# Editing a nanobody against a PIN family toxin

The target is a bacterial protein annotated as a putative toxin-antitoxin system toxin component, PIN family.

Target sequence: MSDSKRFVIDSNLLISRLLLPDSASARAVRCALACGTLLFSKESLTELGQVLQRPKFDRYLTLPERRHFLLLLHRIGQEVVITRRVQACRDPKDDMILEVALNGQAHAIITGDKDLLVLHPYLGVPILTAAQFLETYGSDAAL

Starting nanobody, numbered sequentially rather than by an antibody scheme: EVQLVESGGGLVQAGGSLRLSCVASGIITDRSVLAWYRQPPGNERDWVATIFGGRTDYADSVKGRFTVSRDNAKNTLYLQMNSLEPEDTATYYCWDFIRDIWGQGTLVTVSS

Backbone model:
């Protein structure tokens, strides 16, 4: 019995919260974190860490700020153990997102990645853009 | 729009204590992830402490001297700072991680 929603959010959307705070992507991330639990695997969190270290972000945020963001997401989220693997996407990194959602029984995947979006719904799991997510979940009074 | 307002900063002698408050205009719950940061003059903002549910975490430089707490009924986050050192001189900010909002800060100056 679960009282909270469970969401998988791709790395680029999570980073939009840091870089573009007024964007729909940032609003969707804040809403998802406020009304549900972020799911991740060891692999998906490692990938987020790798993306956050890319030099193109140096002009926006210091490395300590990026590391602290990752640490907070790790603390408030729920690690999913991957027991079922999938091969549905051209890019294996995208399969990682699907695996977290299936193994963690996610209510939705939130992404801007067209390669993931075309699979909607994936084995019953909705795959939503930020805008679509906000249409469904965006009226949370706690915000 | 939720806002955070810090207070309690000021001038204190080394070895002294201060208690900072951060009042939120919105509801704080056990799901809130609240943090204190500080920015020493001319330096980058540094993490100080975080509270989430019943868990608290501290930067190594403040462990044993600082205590973070909150009163959800008053929508207030606290930082009790003991055994203050000149290196603790900074503007202290509170942060609501979920909402991604920051207060405007309160200045703490620790003199020798």
């Amino acid at each position: 019995m679960s009282d909270s929603k469970r969401f998988v959010i791709d790395s680029n959307l999570l980073i939009s919260r840091l870089l573009l705070p007024d964007s729909a992507s940032a609003r969707a991330v804040r809403c998802a974190l406020a009304c549900g639990t972020l799911l991740f695997s060891k692999e998906s969190l490692t990938e987020l860490g790798q993306v956050l270290q890319r030099p193109k972000f140096d002009r926006y945020l210091t490395l300590p700020e990026r590391r602290h963001f990752l640490l907070l997401l790790h603390r408030i989220g729920q690690e999913v153990v991957i027991t079922r693997r999938v091969q549905a996407c051209r890019d294996p990194k995208d399969d990682m997102i699907l695996e977290v959602a299936l193994n963690g029984q996610a209510h939705a995947i939130i992404t801007g990645d067209k390669d993931l979006l075309v699979l909607h719904p994936y084995l019953g799991v909705p795959i939503l853009t930020a805008a679509q997510f906000l249409e469904t979940y965006g009226s949370d009074a706690a915000l | 729009e939720v806002q955070l307002v810090e207070s309690g900063g000021g001038l204190v002698q080394a070895g002294g204590s201060l208690r900072l408050s951060c009042v939120a205009s919105g509801i704080i719950t056990d799901r809130s992830v609240l943090a204190w940061y500080r920015q020493p003059p001319g330096n980058e903002r540094d993490w100080v402490a975080t509270i989430f549910g019943g868990r608290t975490d501290y930067a190594d430089s403040v462990k044993g001297r600082f205590t973070v707490s909150r009163d959800n009924a008053k929508n207030t986050l606290y930082l009790q700072m003991n055994s203050l050192e000149p290196e603790d001189t900074a503007t202290y900010y509170c942060w609501d991680f979920i909402r991604d909002i920051w207060g405007q800060g309160t200045l703490v100056t620790v003199s020798s």

All structures and binding outcomes here are computed predictions, not measurements.

## 1. F97→I

The first edit is F97→I, in the binder's CDR3. F97 packs against target R17, F69, L72, L73 and I76, and its backbone hydrogen-bonds to R17.

If this edit is made, the binder is predicted to bind much worse, so the starting sequence remains the working design. No reliable complex emerges. Isoleucine is hydrophobic too, but probably cannot fill the space as a flat ring does.

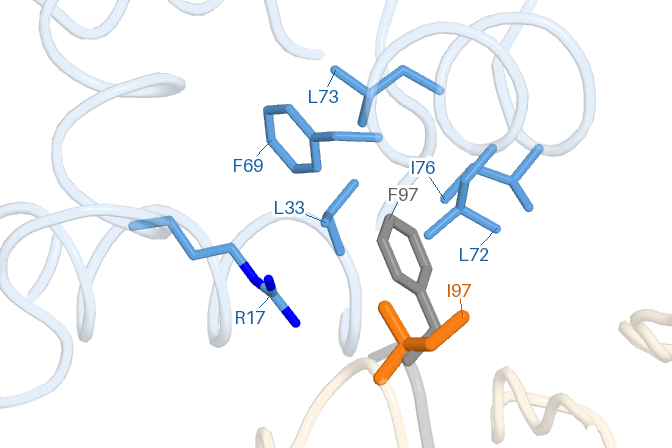
F97→I with target R17, L33, F69, L72, L73 and I76; the old side chain is gray, the new one orange and target residues blue. These views use one predicted model apiece and draw its polar contacts as dashes; the text counts only contacts that most of the models share.

## 2. D57→E

Binder D57, in CDR2, forms a salt bridge with target R75. The edit D57→E lengthens it by one methylene.

Owing to this edit, the modelled complex strengthens, and this becomes the working design. E57 keeps the salt bridge and also packs against R75. The extra reach likely lets it lie along the arginine while pairing with its charge.

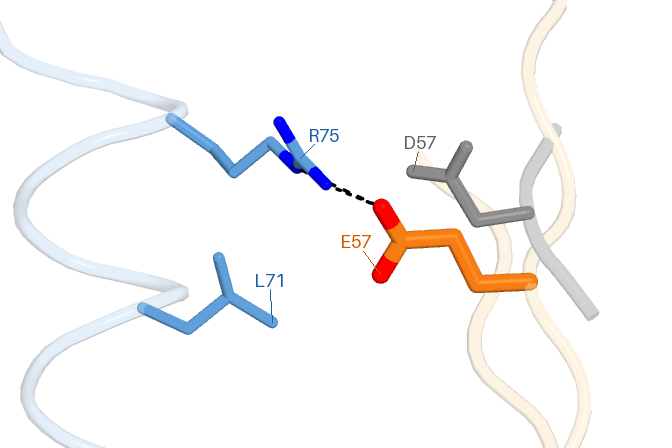
D57→E with target L71 and R75.

## 3. R31→L

R31→L alters the binder's CDR1. R31 hydrogen-bonds to the backbone of target L33, A34 and G36 in the starting complex, but only grazes them in the working design.

Our model suggests that the edit greatly hinders recognition of the target, and R31 stays. The leucine design cannot be placed with confidence. Such light contacts do not explain so large a loss.

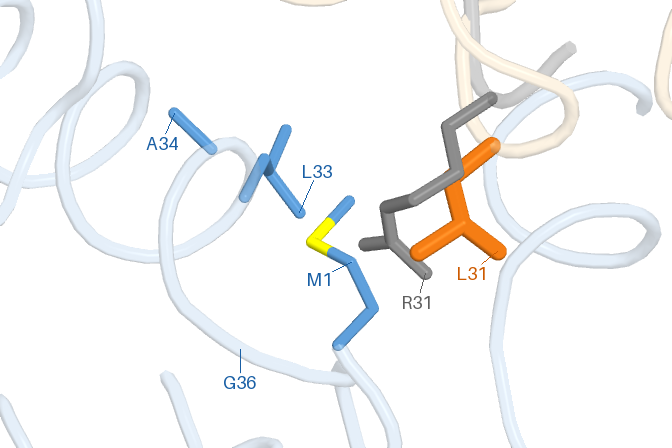
R31→L with target M1, L33, A34 and G36.

## 4. F97→L

F97→L puts another aliphatic side chain where the binder's ring meets target R17, F69, L72, L73 and I76.

When it is introduced into the working design, predicted binding declines steeply, and the edit is dropped. The binding arrangement is uncertain. Leucine branches further out than isoleucine, yet apparently matches the ring's shape no better.

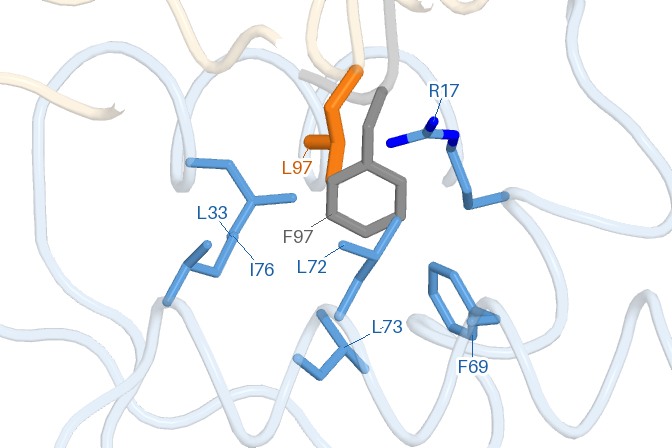
F97→L with target R17, L33, F69, L72, L73 and I76.

## 5. F97→D

F97→D brings a negative charge to the same binder position, which touches target R17 as well as the hydrophobic group around target F69.

If this edit is made, the binder is expected to bind far worse, so F97 remains. No trustworthy pose is found. Aspartate lacks the ring's surface, and burying its charge would probably cost more than the nearby arginine could repay.

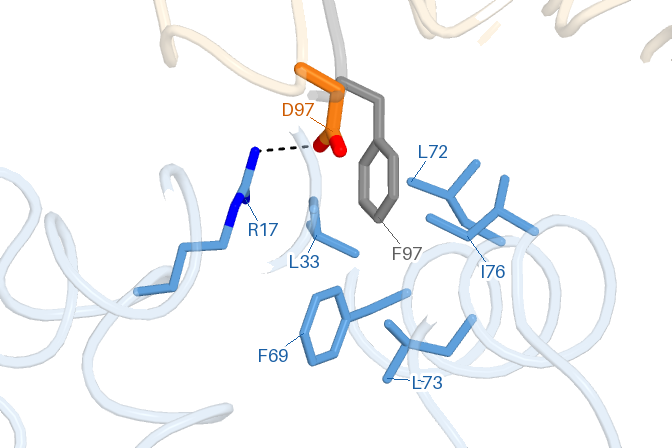
F97→D with target R17, L33, F69, L72, L73 and I76.

## 6. D100→T

Binder D100, in CDR3, packs against target R17 and R30 and forms a salt bridge with R17. D100→T removes its charge.

Owing to this edit, the predicted complex weakens greatly, and D100 is retained. T100 makes only a hydrogen bond to R17, while binder V33 gains packing against target I76. Neither seems to replace an acid set between arginines.

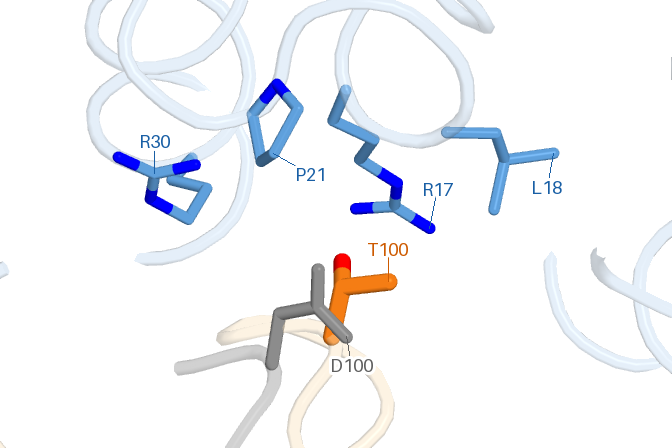
D100→T with target R17, L18, P21 and R30.

## 7. F52→E

In the working design, binder F52 of CDR2 rests against target R75. F52→E offers that arginine an acid.

Our model suggests that the edit hinders recognition, and it is set aside. E52 still packs against R75 but forms no salt bridge. With binder E57 already paired to R75, another acid may add little while giving up the ring's broad surface.

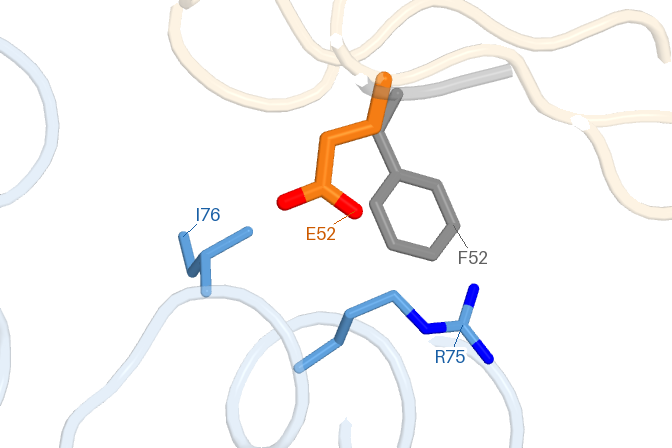
F52→E with target R75 and I76.

## 8. I98→D

Binder I98, in CDR3, packs against L33 and A34 on a target helix. I98→D makes it shorter and charged.

When this edit enters the working design, computed binding falls sharply, so I98 stays. The model settles on no convincing complex. These nonpolar target side chains probably suit isoleucine's compact hydrocarbon shape and offer a carboxylate nothing.

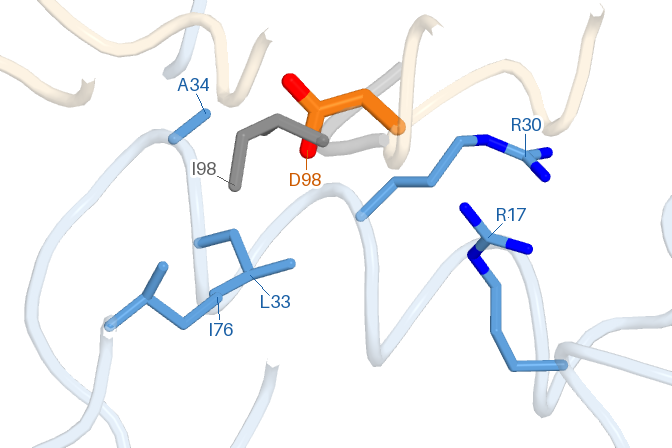
I98→D with target R17, R30, L33, A34 and I76.

## 9. I98→Y

I98→Y replaces the binder's branched contact with target L33 and A34 by a large aromatic side chain.

If this edit is made, the binder is predicted to bind much worse, and the working design is unchanged. Its position on the target is left unresolved. Tyrosine may be too bulky for a spot that isoleucine fits.

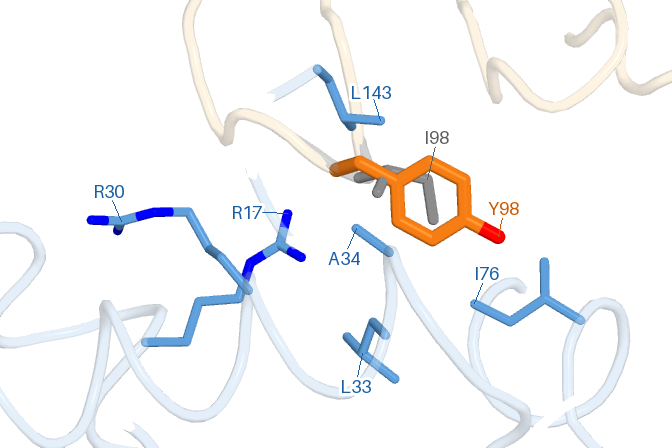
I98→Y with target R17, R30, L33, A34, I76 and L143.

## 10. F97→W

F97→W enlarges the binder ring that lies against target R17, F69, L72, L73 and I76.

Owing to this edit, the modelled complex weakens substantially, and F97 is kept. W97 preserves the old contacts and also reaches target L33. However, binder W47 loses its hydrogen bond to target H68, and binder W95 loses its packing against target L72. The larger ring probably shifts the binder, so a local gain costs contacts elsewhere.

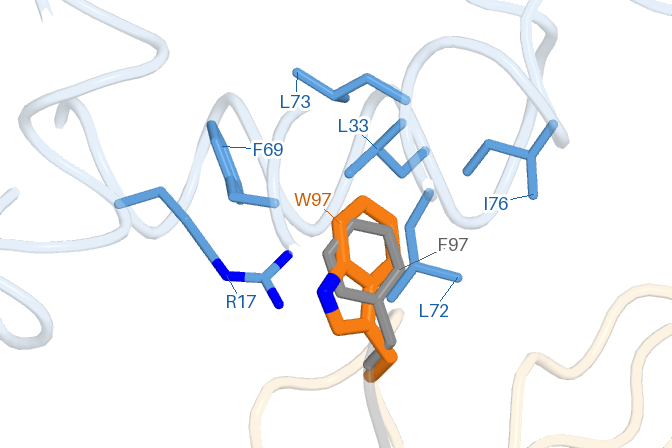
F97→W with target R17, L33, F69, L72, L73 and I76.

## 11. I98→E

I98→E places a longer acid than aspartate where the binder packs against target L33 and A34.

Our model suggests that this severely hinders recognition, and the edit is discarded. No dependable pose results. Extra length does not appear to make a charge acceptable on this nonpolar patch.

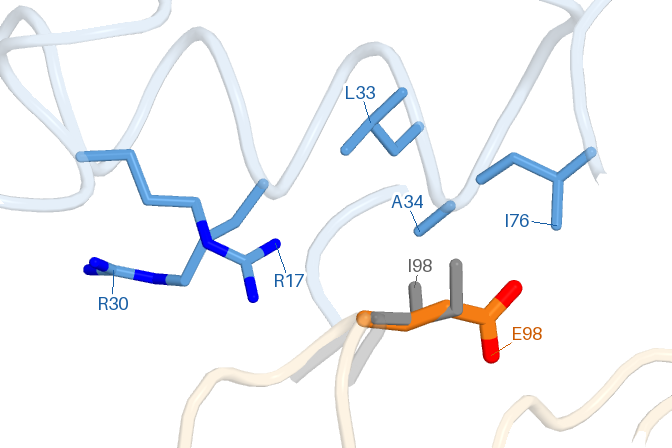
I98→E, laid onto the earlier design's pose, with target R17, R30, L33, A34 and I76.

## 12. I98→M

I98→M keeps the binder residue facing target L33 and A34 hydrophobic, but makes it unbranched and flexible.

When it is introduced, predicted binding drops heavily, so isoleucine remains. The complex cannot be modelled confidently. Taken with the other edits here, this suggests that the position needs isoleucine's shape as well as its hydrophobicity.

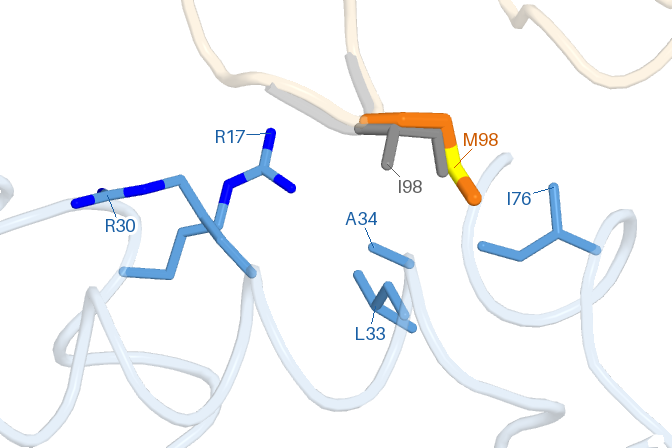
I98→M with target R17, R30, L33, A34 and I76.

## 13. F97→I

F97→I returns, now in a binder carrying E57. F97 still contacts target R17, F69, L72, L73 and I76.

If the edit is made here, binding is again expected to be far worse, and it is not carried forward. The pose is once more unreliable. The gain at target R75 apparently cannot offset losing the ring.

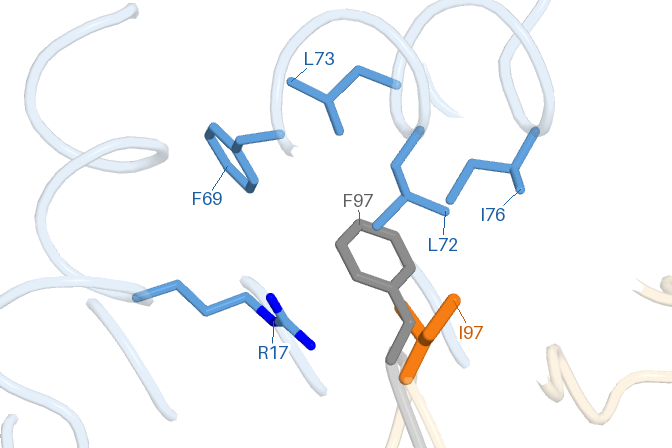
F97→I with target R17, F69, L72, L73 and I76.

## 14. T50→H

Binder T50, in CDR2, hydrogen-bonds to target H68. T50→H substitutes a larger polar side chain with a ring.

Owing to this edit, the predicted complex strengthens, and the working design now carries D57→E/T50→H. H50 keeps the hydrogen bond and adds packing against target H68, L71 and L72, while binder V33 comes to rest on target I76. The imidazole likely fills space that threonine leaves open without sacrificing the polar contact.

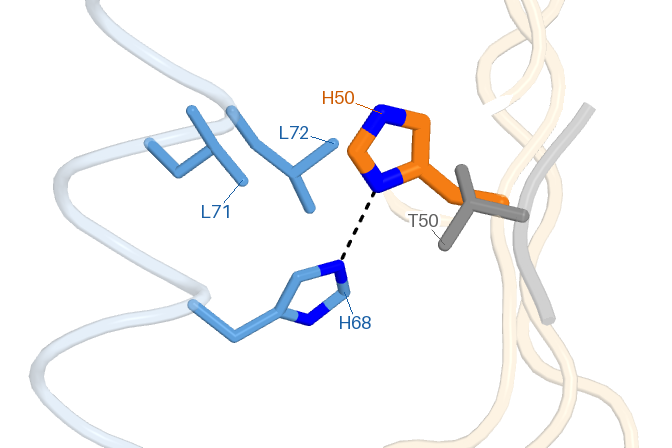
T50→H with target H68, L71 and L72.

## 15. F97→V

Binder F97 now touches target L33 as well as R17, F69, L72, L73 and I76. F97→V puts a small branched side chain there.

Our model suggests that this strongly hinders recognition, so F97 stays. No credible placement is obtained. With smaller side chains and tryptophan all faring poorly, the site seems closely matched to a phenyl ring.

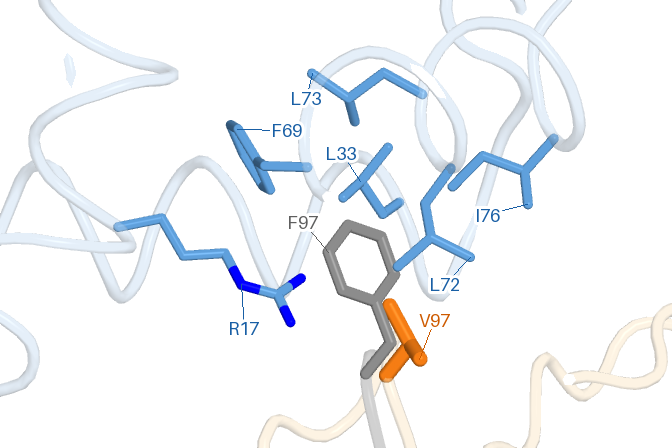
F97→V with target R17, L33, F69, L72, L73 and I76.

## 16. H50→S

Binder H50 hydrogen-bonds to target H68 and packs against H68, L71 and L72. H50→S reduces it to a small hydroxyl side chain.

When this edit is introduced into the working design, modelled binding declines sharply, and H50 is retained. S50 merely brushes H68. Binder V33 also loses its packing on target I76, binder W47 its hydrogen bond to target H68, and binder D100 its packing on target R30. Bulk at position 50 probably helps seat the whole interface.

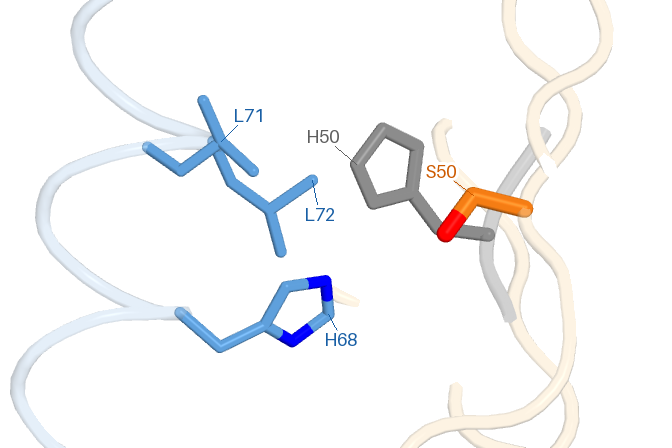
H50→S with target H68, L71 and L72.

## The resulting design

The best design carries D57→E/T50→H. It is predicted to bind far better than the starting nanobody, and its interface is modelled with confidence.

Final sequence: EVQLVESGGGLVQAGGSLRLSCVASGIITDRSVLAWYRQPPGNERDWVAHIFGGRTEYADSVKGRFTVSRDNAKNTLYLQMNSLEPEDTATYYCWDFIRDIWGQGTLVTVSS

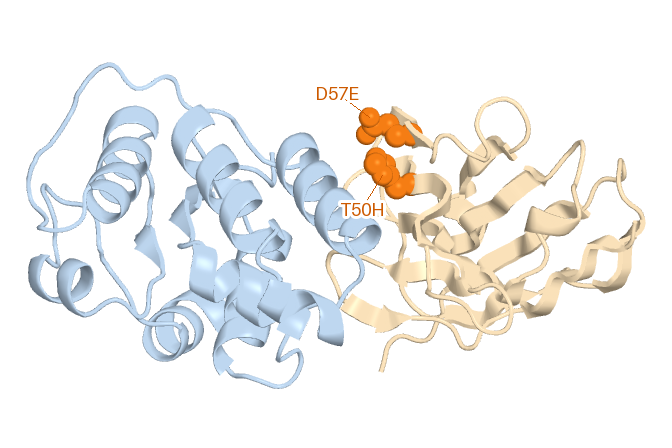
The final complex, with the target pale blue, the binder pale orange and side chains that differ from the start as orange spheres.

## What this target wants from a binder

The predictions favor closely fitted hydrophobic side chains in CDR3: phenylalanine at binder position 97, against target R17, L33, F69, L72, L73 and I76, and isoleucine at 98, against target L33 and A34. At binder position 50 they favor histidine, which both hydrogen-bonds to target H68 and packs against L71 and L72. Binder Y37 and W47 also engage H68, and binder V33 and W95 cover L72, although these residues were not varied.

The target's arginines are best met by well-placed acids, with binder E57 at R75 and binder D100 between R17 and R30. The models also prefer keeping the binder's F52 and, for less clear reasons, R31.

They disfavor changing the size or shape of binder residues 97 and 98, even conservatively, or giving either an acidic side chain. Shrinking position 50, neutralizing position 100 and trading the ring at 52 for an acid are likewise predicted to weaken binding. The edits they reward keep an existing polar contact and add packing around it.